Minibinder design against a Lactobacillaceae AMP-binding protein

Target, the AMP-binding protein (possibly a single domain of it): MQLRYVRSASFSLPEERWHAFEQMFGIPVIEGYGMTEAASLITLNPFNHPKIGSVGIPVATEVQLMVDGKLTNESGMTGEIALKGDHVITSYLDPAPHAFADKWLLTGDVGRFDTEGYLYIIGRVKEMINRGGEKVSPYAIESIISVLPFIEEVIAVGLPHDLYGEEVALAIISRDKETPHIKLKNQIENYATQNLSKPERPTKIFFVHDVPRNPTGKVKRFELVKQLLQQS

Starting binder, 76 residues: PRFIIIYLRRFLDGFGRRKLDDFLDRLEDLLREAKARGMSPEETAEALQALAREFNREMADNDSIEIEVRLEDDPQ

In silico complex, binder last:
């Protein structure tokens, strides 16, 4: 079996399985990006030139990135994805889960365009870790670290830091109940050094029994931060 | 000819990965049954759409991933 894509922080093991599935049954899986406020599809990979890890090219909606208070579609810039188009809402009645900038809907998702205009989703605005001015995606960190076999669950959050503003911290639920945590911590640190960029590397690692969740099971990251600060 | 296309709306959230694996298992089983029974492309697409709707309901986090299945003429 050969891998058909370059591994990136935005990929997961199911992506490899999707590619194997397409080969087996000949049913194409075309990745796109959508939300209800924009009448379903915002971007879509072209059938004849899809890019692994991308959500494709704008279809019927104008897409730009909010970077330092200005909208741009310049490649290599990272910013909040903003939408405008005939099928995009321009206001909410009440409540307002998303913000607007001069009729552009701010999605709450962070993205980047490549040189061919393909969009990559990096993370969510509210969950990005701001480490020394660098925006770090907790999902990218979690995707890399979660491959370690003793990890039942890993949650990456930003903790307050005097110098950097925030530092990267991991909360680990371990499947391994017998190995001392110091040894597991060393394995995580070694793996992080080899597979994460310097701003992404955790500076604190907490082993926890459980994490706070909402009723649907989604982790409440702000409450987790409070919990971890009480333990330190 | 017509194509069955799977549209994947995804979020950067690891929670849905195990559930996506389960969906792929169920999808594979359904396609093997459809082939064995000689189902038409329309019947197969309808069954896949039903499976996708069930998956979308079963996601614990509505922001994790969403799947839509369509039967289309050549999309390009």
């Amino acid at each position: 079996m050969q891998l058909r894509y370059v591994r990136s922080a935005s990929f997961s093991l199911p992506e490899e399985r999707w590619h194997a599935f397409e080969q087996m049954f000949g049913i194409p899986v075309i990745e796109g990006y959508g939300m209800t406020e924009a009448a379903s599809l915002i971007t879509l990979n072209p059938f004849n030139h899809p890019k692994i890890g991308s959500v494709g090219i704008p279809v019927a909606t104008e897409v730009q990135l909010m970077v330092d208070g200005k909208l741009t579609n310049e490649s290599g810039m990272t910013g909040e994805i903003a939408l405008k188009g005939d099928h995009v809402i321009t206001s909410y009645l009440d409540p307002a889960p998303h913000a607007f900038a001069d009729k552009w809907l701010l999605t709450g998702d962070v993205g980047r365009f490549d040189t061919e205009g393909y969009l990559y989703i990096i993370g969510r605005v509210k969950e990005m870790i701001n480490r020394g001015g660098e925006k770090v995606s907790p999902y990218a960190i979690e995707s890399i670290i979660s491959v370690l076999p003793f990890i039942e669950e890993v949650i990456a959050v930003g903790l307050p830091h005097d110098l950097y503003g925030e530092e990267v911290a991991l909360a680990i639920i371990s499947r391994d109940k017998e190995t001392p945590h110091i040894k597991l911590k060393n394995q995580i640190e070694n793996y992080a050094t080899q597979n994460l960029s310097k701003p992404e590397r955790p500076t604190k690692i907490f082993f926890v029994h459980d994490v706070p969740r909402n009723p649907t099971g989604k982790v409440k990251r702000f409450e987790l931060v409070k919990q971890l600060l009480q333990q330190s | 000819p017509r194509f069955i296309i799977i549209y994947l709306r995804r979020f950067l959230d690891g929670f849905g990965r195990r559930k996506l694996d389960d969906f792929l298992d169920r999808l594979e089983d359904l396609l093997r049954e459809a082939k064995a029974r000689g189902m038409s492309p329309e019947e197969t697409a309808e069954a896949l759409q039903a499976l996708a709707r069930e998956f979308n309901r079963e996601m614990a986090d509505n922001d994790s991933i969403e799947i839509e299945v369509r039967l289309e003429d050549d999309p390009q």

The site centred on a target strand running from V29 to G34, beside a hydrophobic patch formed by W18, F21, F25 and I27. The binder's first strand paired with it through backbone hydrogen bonds, while its first helix laid L20, L24, L27 and L31 against the patch. Target R17, E31 and K218 supplied salt bridges. All structures and outcomes here are model predictions, and none was checked by experiment. Each candidate was made from, and compared with, the best design so far, called the incumbent.

Candidate 1. The mutations were R to D at position 17 and E to S at position 66. Binder R17, in a loop, had rested against target S12 and P14, while E66, in the second strand, had no stable contact. Predicted binding was essentially unchanged, and neither mutation was kept. The binder shifted, with D17 only grazing target F11 and S66 still making no lasting contact. Neither original side chain seemed essential.

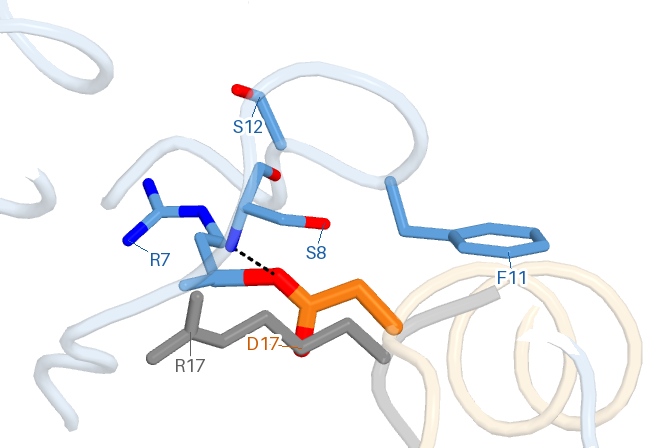
R to D at position 17 near target R7, S8, F11 and S12, with the old binder overlaid on the new pose; old side chains are gray, new ones orange and target residues blue. Here and below, any dashes link polar atoms that lie close in one sampled model; only those that persist from model to model count as bonds in the text.

Candidate 2. Two residues of the binder's first strand changed, F to R at position 3 and R to S at position 9. F3 had made no steady contact, and R9 had lain against target M35. The modelled interface improved greatly, and this became the incumbent. In a shifted pose, R3 packed on target P28, S9 sat lightly against target G32, Y33, G34 and L41, and binder L8 gained contact with target W18. Arginine may have extended the interface while the smaller serine let the strand settle, but their contributions were not separated.

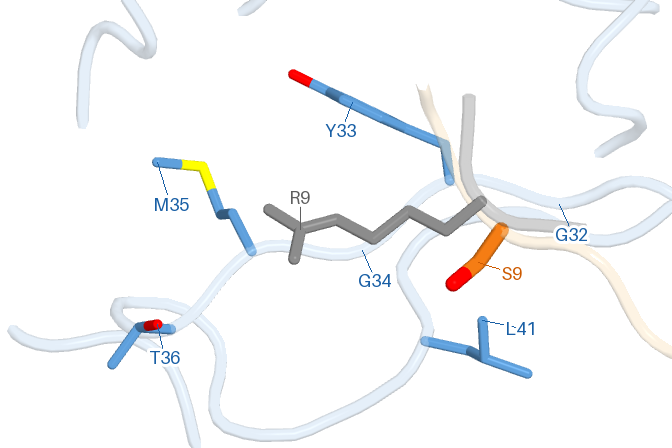
R to S at position 9, with target G32 to T36 and L41.

Candidate 3. S to T at position 9 came with R to N at position 17. Both old residues had only brushed the target, S9 around G32 to G34 and L41, and binder R17 at P14 and S146. The pair was predicted to stabilize the complex and was carried forward. The pose moved again: T9 packed on target L41, N17 skimmed target T216, and binder F15 and K19 reached target I121 and T216, respectively. Threonine's extra methyl group and preference for strands offer a plausible explanation, though N17 may have contributed.

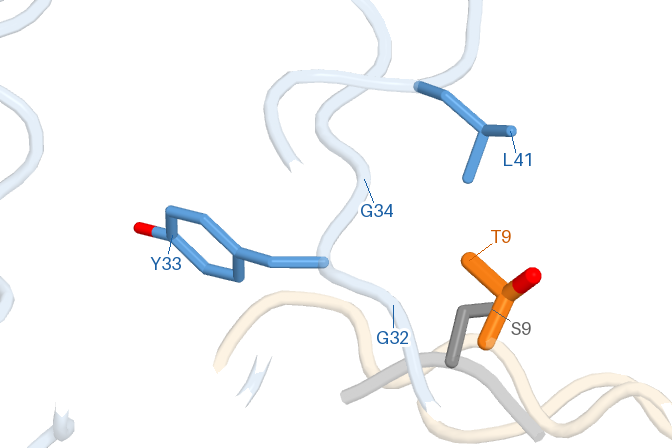
S to T at position 9, with target G32, Y33, G34 and L41.

Candidate 4. This combined N to D at position 17 with E to D at position 68. Binder N17 had been in slight contact with target T216, and second-strand E68 had no consistent partner. There was no appreciable change in predicted binding, so the incumbent stayed. D17 only grazed target K218, D68 found no partner, and binder F15 gained contact with target D109. Both mutations probably lay too far toward the periphery to matter.

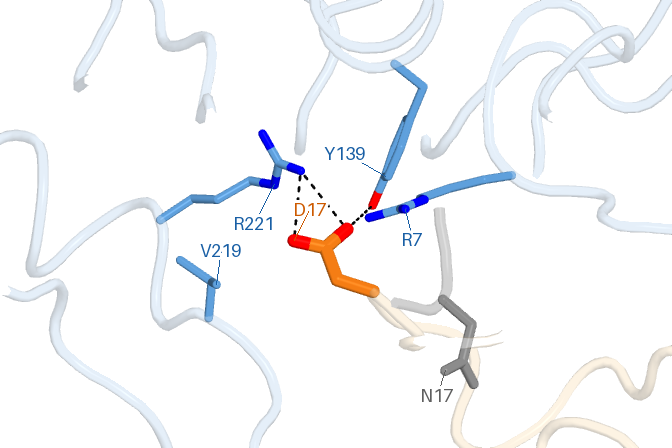
N to D at position 17, with the old binder overlaid on the new pose and target R7, Y139, V219 and R221 drawn.

Candidate 5. The mutations were R to F at position 10 and L to F at position 24. Binder R10 had formed a salt bridge with target E31 and backbone hydrogen bonds with G32 and G34. In the helix, L24 had packed on target R17, W18 and F21. Predicted binding was sharply reduced, and the candidate was dropped. The binder shifted, placing F10 against target Y5 and V6 and F24 against target L13, R17 and F21. Binder I6 and L8 lost target F21 and W18, respectively. Removing the charge pair, crowding the patch with a ring, or both could have displaced the strand.

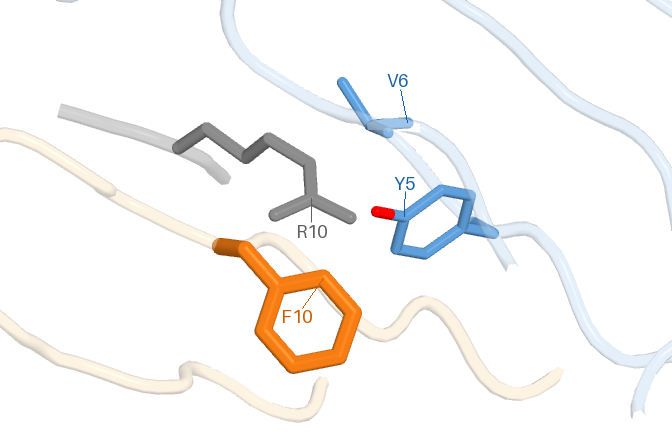
R to F at position 10, with the old binder overlaid on the new pose and target Y5 and V6 drawn.

Candidate 6. Y to E at position 7 was paired with R to E at position 18. Binder Y7 had covered target I30 from the first strand. R18, in the helix, had formed a salt bridge with target E152 while lying against the like-charged R213. The modelled interface deteriorated severely, and the incumbent was retained. The binder adopted a different pose, in which E7 paired with target R4 and E18 had no steady contact. The new salt bridge apparently could not offset the loss of aromatic packing and the charge reversal, whose individual costs remained unknown.

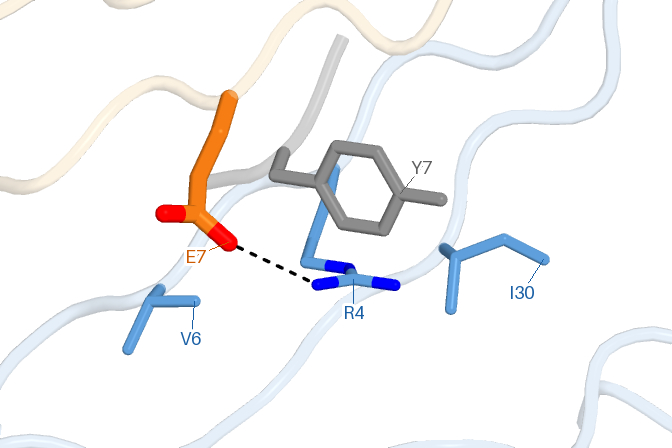
Y to E at position 7, with target R4, V6 and I30.

Candidate 7. The first strand received I to R at position 6 and R to K at position 10. Binder I6 had packed among target F21, I27 and V29, with backbone bonds to P28 and I30, while R10 had engaged target E31, G32 and G34. These mutations were predicted to diminish binding greatly and were discarded. No reliable pose emerged, so no new contacts could be assigned. Placing a charge in a hydrophobic patch was the likelier cause, although lysine may also have been a poor substitute for arginine.

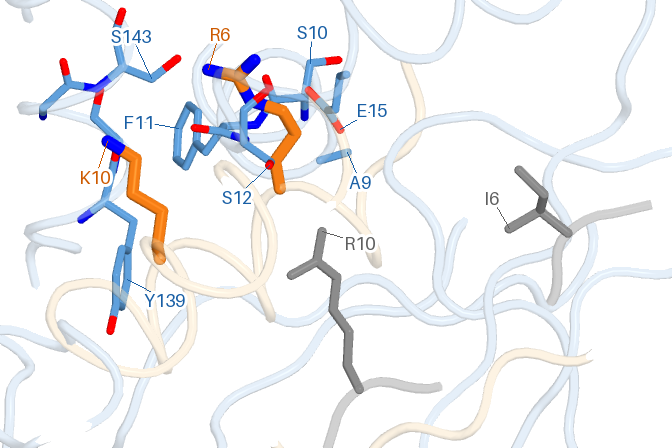
R to K at position 10 and I to R at position 6, overlaid on the earlier design's pose, with target residues including A9 to S12, Y139 and E142.

Candidate 8. The single mutation was R to Y at position 32, a helix residue that had leaned on target F25. Predicted binding stayed about level, and the tyrosine was not adopted. Y32 touched both target M24 and F25, and binder L20 gained target L13, but binder K19 and N62 lost target T216. The gains and losses may have cancelled.

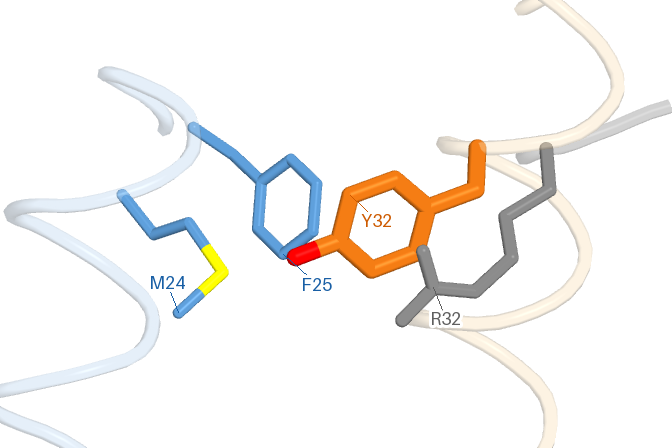
R to Y at position 32, with target M24 and F25.

Candidate 9. F to Y at position 11 added a hydroxyl to a binder loop residue that had packed on target G34 and M35. The modelled interface was neither better nor worse, leaving the incumbent in place. Y11 kept the same partners, suggesting that the shared ring did the work. Binder D13 lost its backbone bond to target K218, and K19 its contact with target T216, at no evident cost.

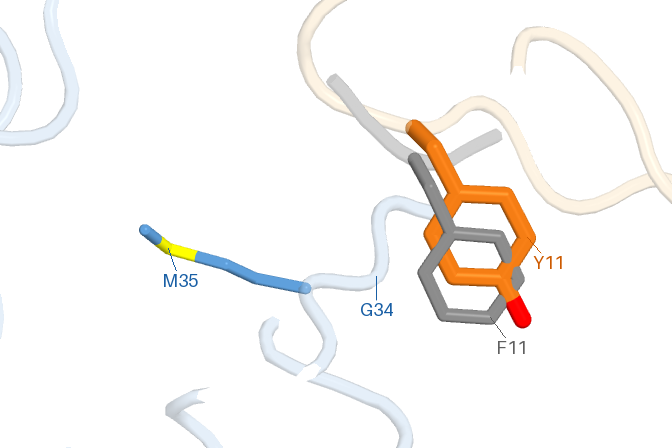
F to Y at position 11, with target G34 and M35.

Candidate 10. I to V at position 4 shortened a strand residue that had rested on target I27. This made little difference to predicted binding and was not kept. V4 still reached I27, so either branched side chain seemed adequate. Binder L12 and F15 gained contacts with target R124 and V55, respectively, without apparent benefit.

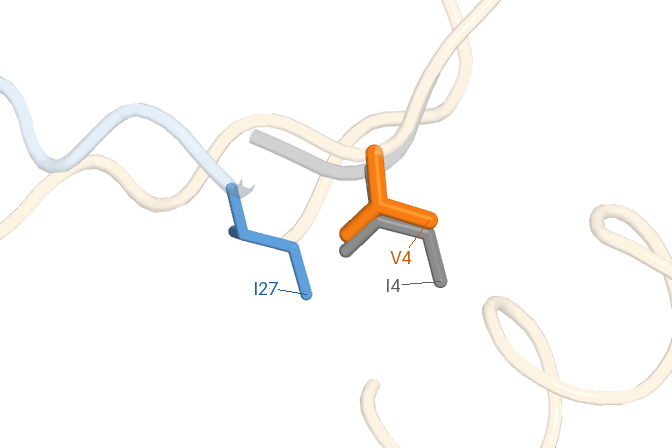
I to V at position 4, with target I27.

Candidate 11. I to E at position 6 accompanied F to H at position 11. Binder I6 had sat among target F21, I27 and V29, and binder F11 against target G34 and M35. The pair was predicted to destabilize the complex strongly and was rejected. In a different pose, E6 had no stable contact and H11 only brushed target P14. Together with candidate 7, this suggested that position 6 tolerated neither charge, although a second mutation was present each time.

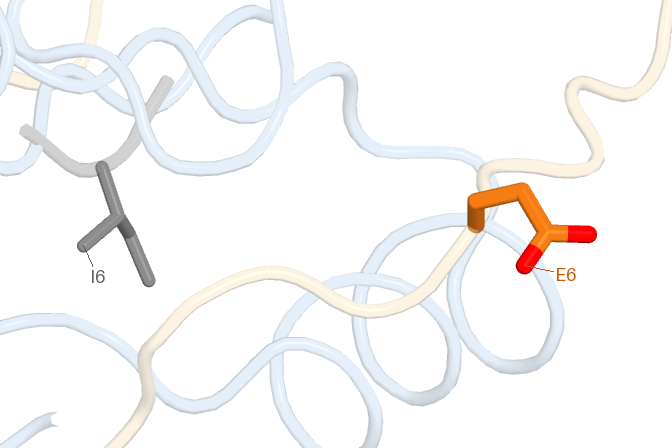
I to E at position 6, with the old binder overlaid on the new pose and no target residue near enough to draw.

Candidate 12. The mutation was R to H at position 3, where the binder's arginine had packed on target P28. Predicted binding was reduced, so arginine stayed. H3 made no lasting contact, and binder K19 and D74 lost target T216 and F47, respectively. A long, flexible side chain may reach P28 more easily than a ring, which would also fit the lack of contact from the original F3.

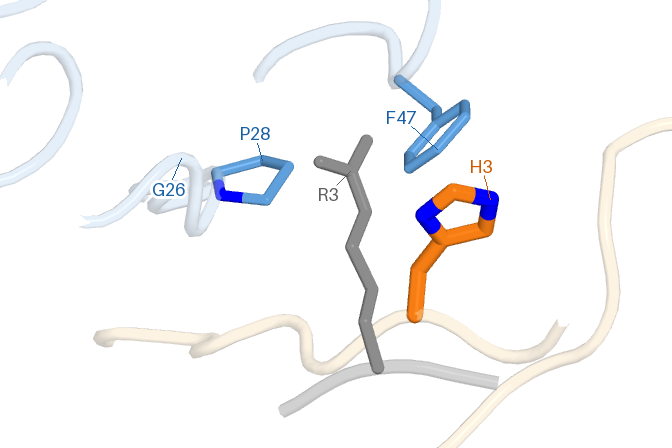
R to H at position 3, with target G26, P28 and F47.

Candidate 13. The helix received E to P at position 28 and L to K at position 31. Binder E28 had formed a salt bridge with target R17 and touched F21 and F25, while L31 had packed on target F21, F25 and I27. The modelled interface deteriorated, and both mutations were set aside. The new proline had no steady contact, and K31 retained only F25. Proline probably strained the helix as well as removing the salt bridge, and lysine likely suited the nonpolar patch poorly, but the effects were not separated.

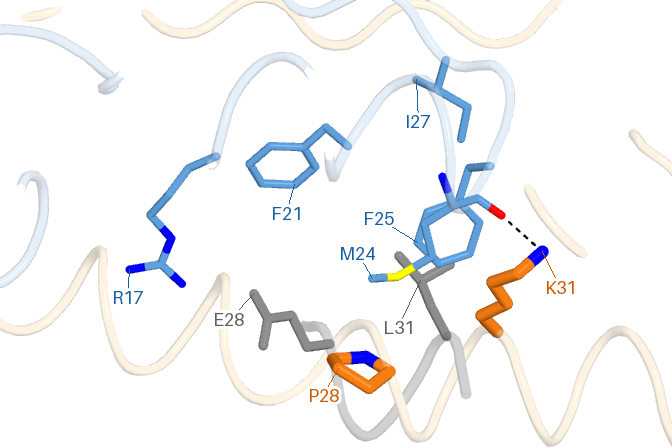
L to K at position 31 and E to P at position 28, with target R17, F21, M24, F25 and I27.

Candidate 14. L to P at position 12 altered the loop after the binder's first strand. The leucine had loosely touched target Y33, G34, M35, H98, T107, D109 and R124. This mutation was predicted to boost binding, and the candidate became the incumbent. Binder P12 packed on target Y33 and M35, and neighbouring D13 gained a backbone hydrogen bond to target D109. The compact ring may have fitted more closely while holding the loop in a suitable shape.

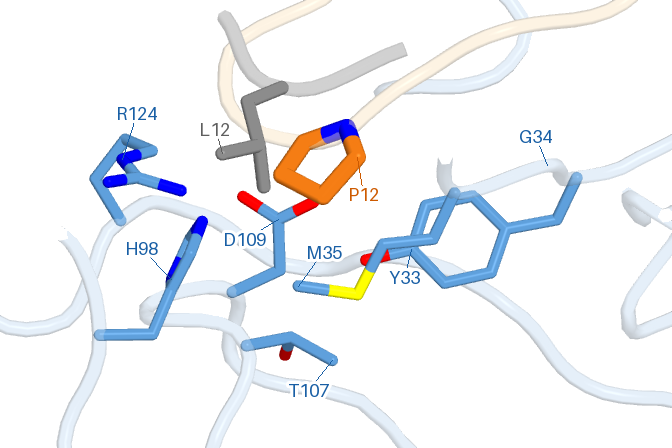
L to P at position 12, with target Y33, G34, M35, H98, T107, D109 and R124.

Candidate 15. The mutations were L to V at position 8 and L to A at position 27. Binder L8 had packed on target W18 and E31, with backbone bonds to I30 and G32, and L27 had touched target W18 and F21. Predicted binding was effectively unchanged, and both leucines were retained. V8 kept W18 and the backbone bonds, while A27 still reached F21. Preserving the strand pairing and nonpolar character was apparently enough.

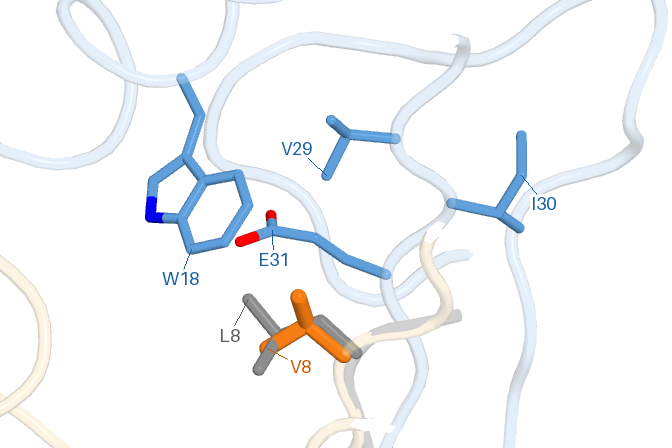
L to V at position 8, with target W18, V29, I30 and E31.

The best design was candidate 14: PRRIIIYLTRFPDGFGNRKLDDFLDRLEDLLREAKARGMSPEETAEALQALAREFNREMADNDSIEIEVRLEDDPQ

It differed from the start by F to R at position 3, R to T at position 9, L to P at position 12 and R to N at position 17. Its predicted binding was greatly improved, and its interface was modelled with confidence.

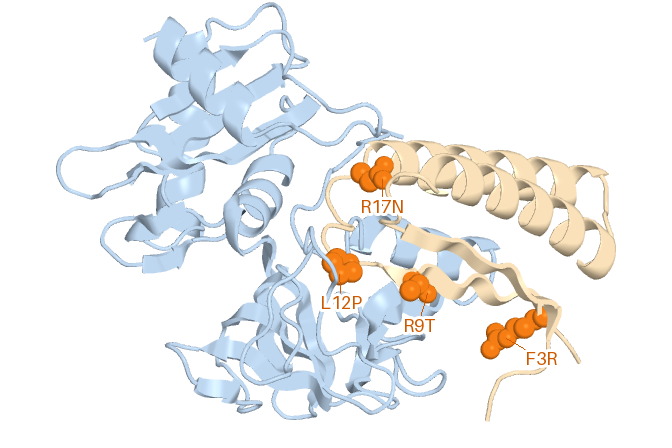
The final complex, with the target pale blue, the binder pale orange and side chains that differ from the start shown as orange spheres.

The predictions favored a binder strand paired with target P28 to G34 through positions 6, 8 and 10. Its preferred side chains were arginine at 3 against target P28, a branched hydrophobe at 6, tyrosine at 7 over target I30, a small residue such as threonine at 9, and arginine at 10 facing target E31. The following loop did well with phenylalanine or tyrosine at 11 and proline at 12, near target M35. The helix was best modelled with leucines at 24 and 31 on the aromatic patch, glutamate at 28 opposite target R17, and arginine at 18 near target E152 and E153.

Binder positions 4, 8, 17, 27 and 32 tolerated the alternatives tried. The models argued against histidine at 3 and, on evidence from paired mutations only, against charges at 6, 7 or 31, a ring at 24, proline at 28, and replacing the arginines at 10 and 18.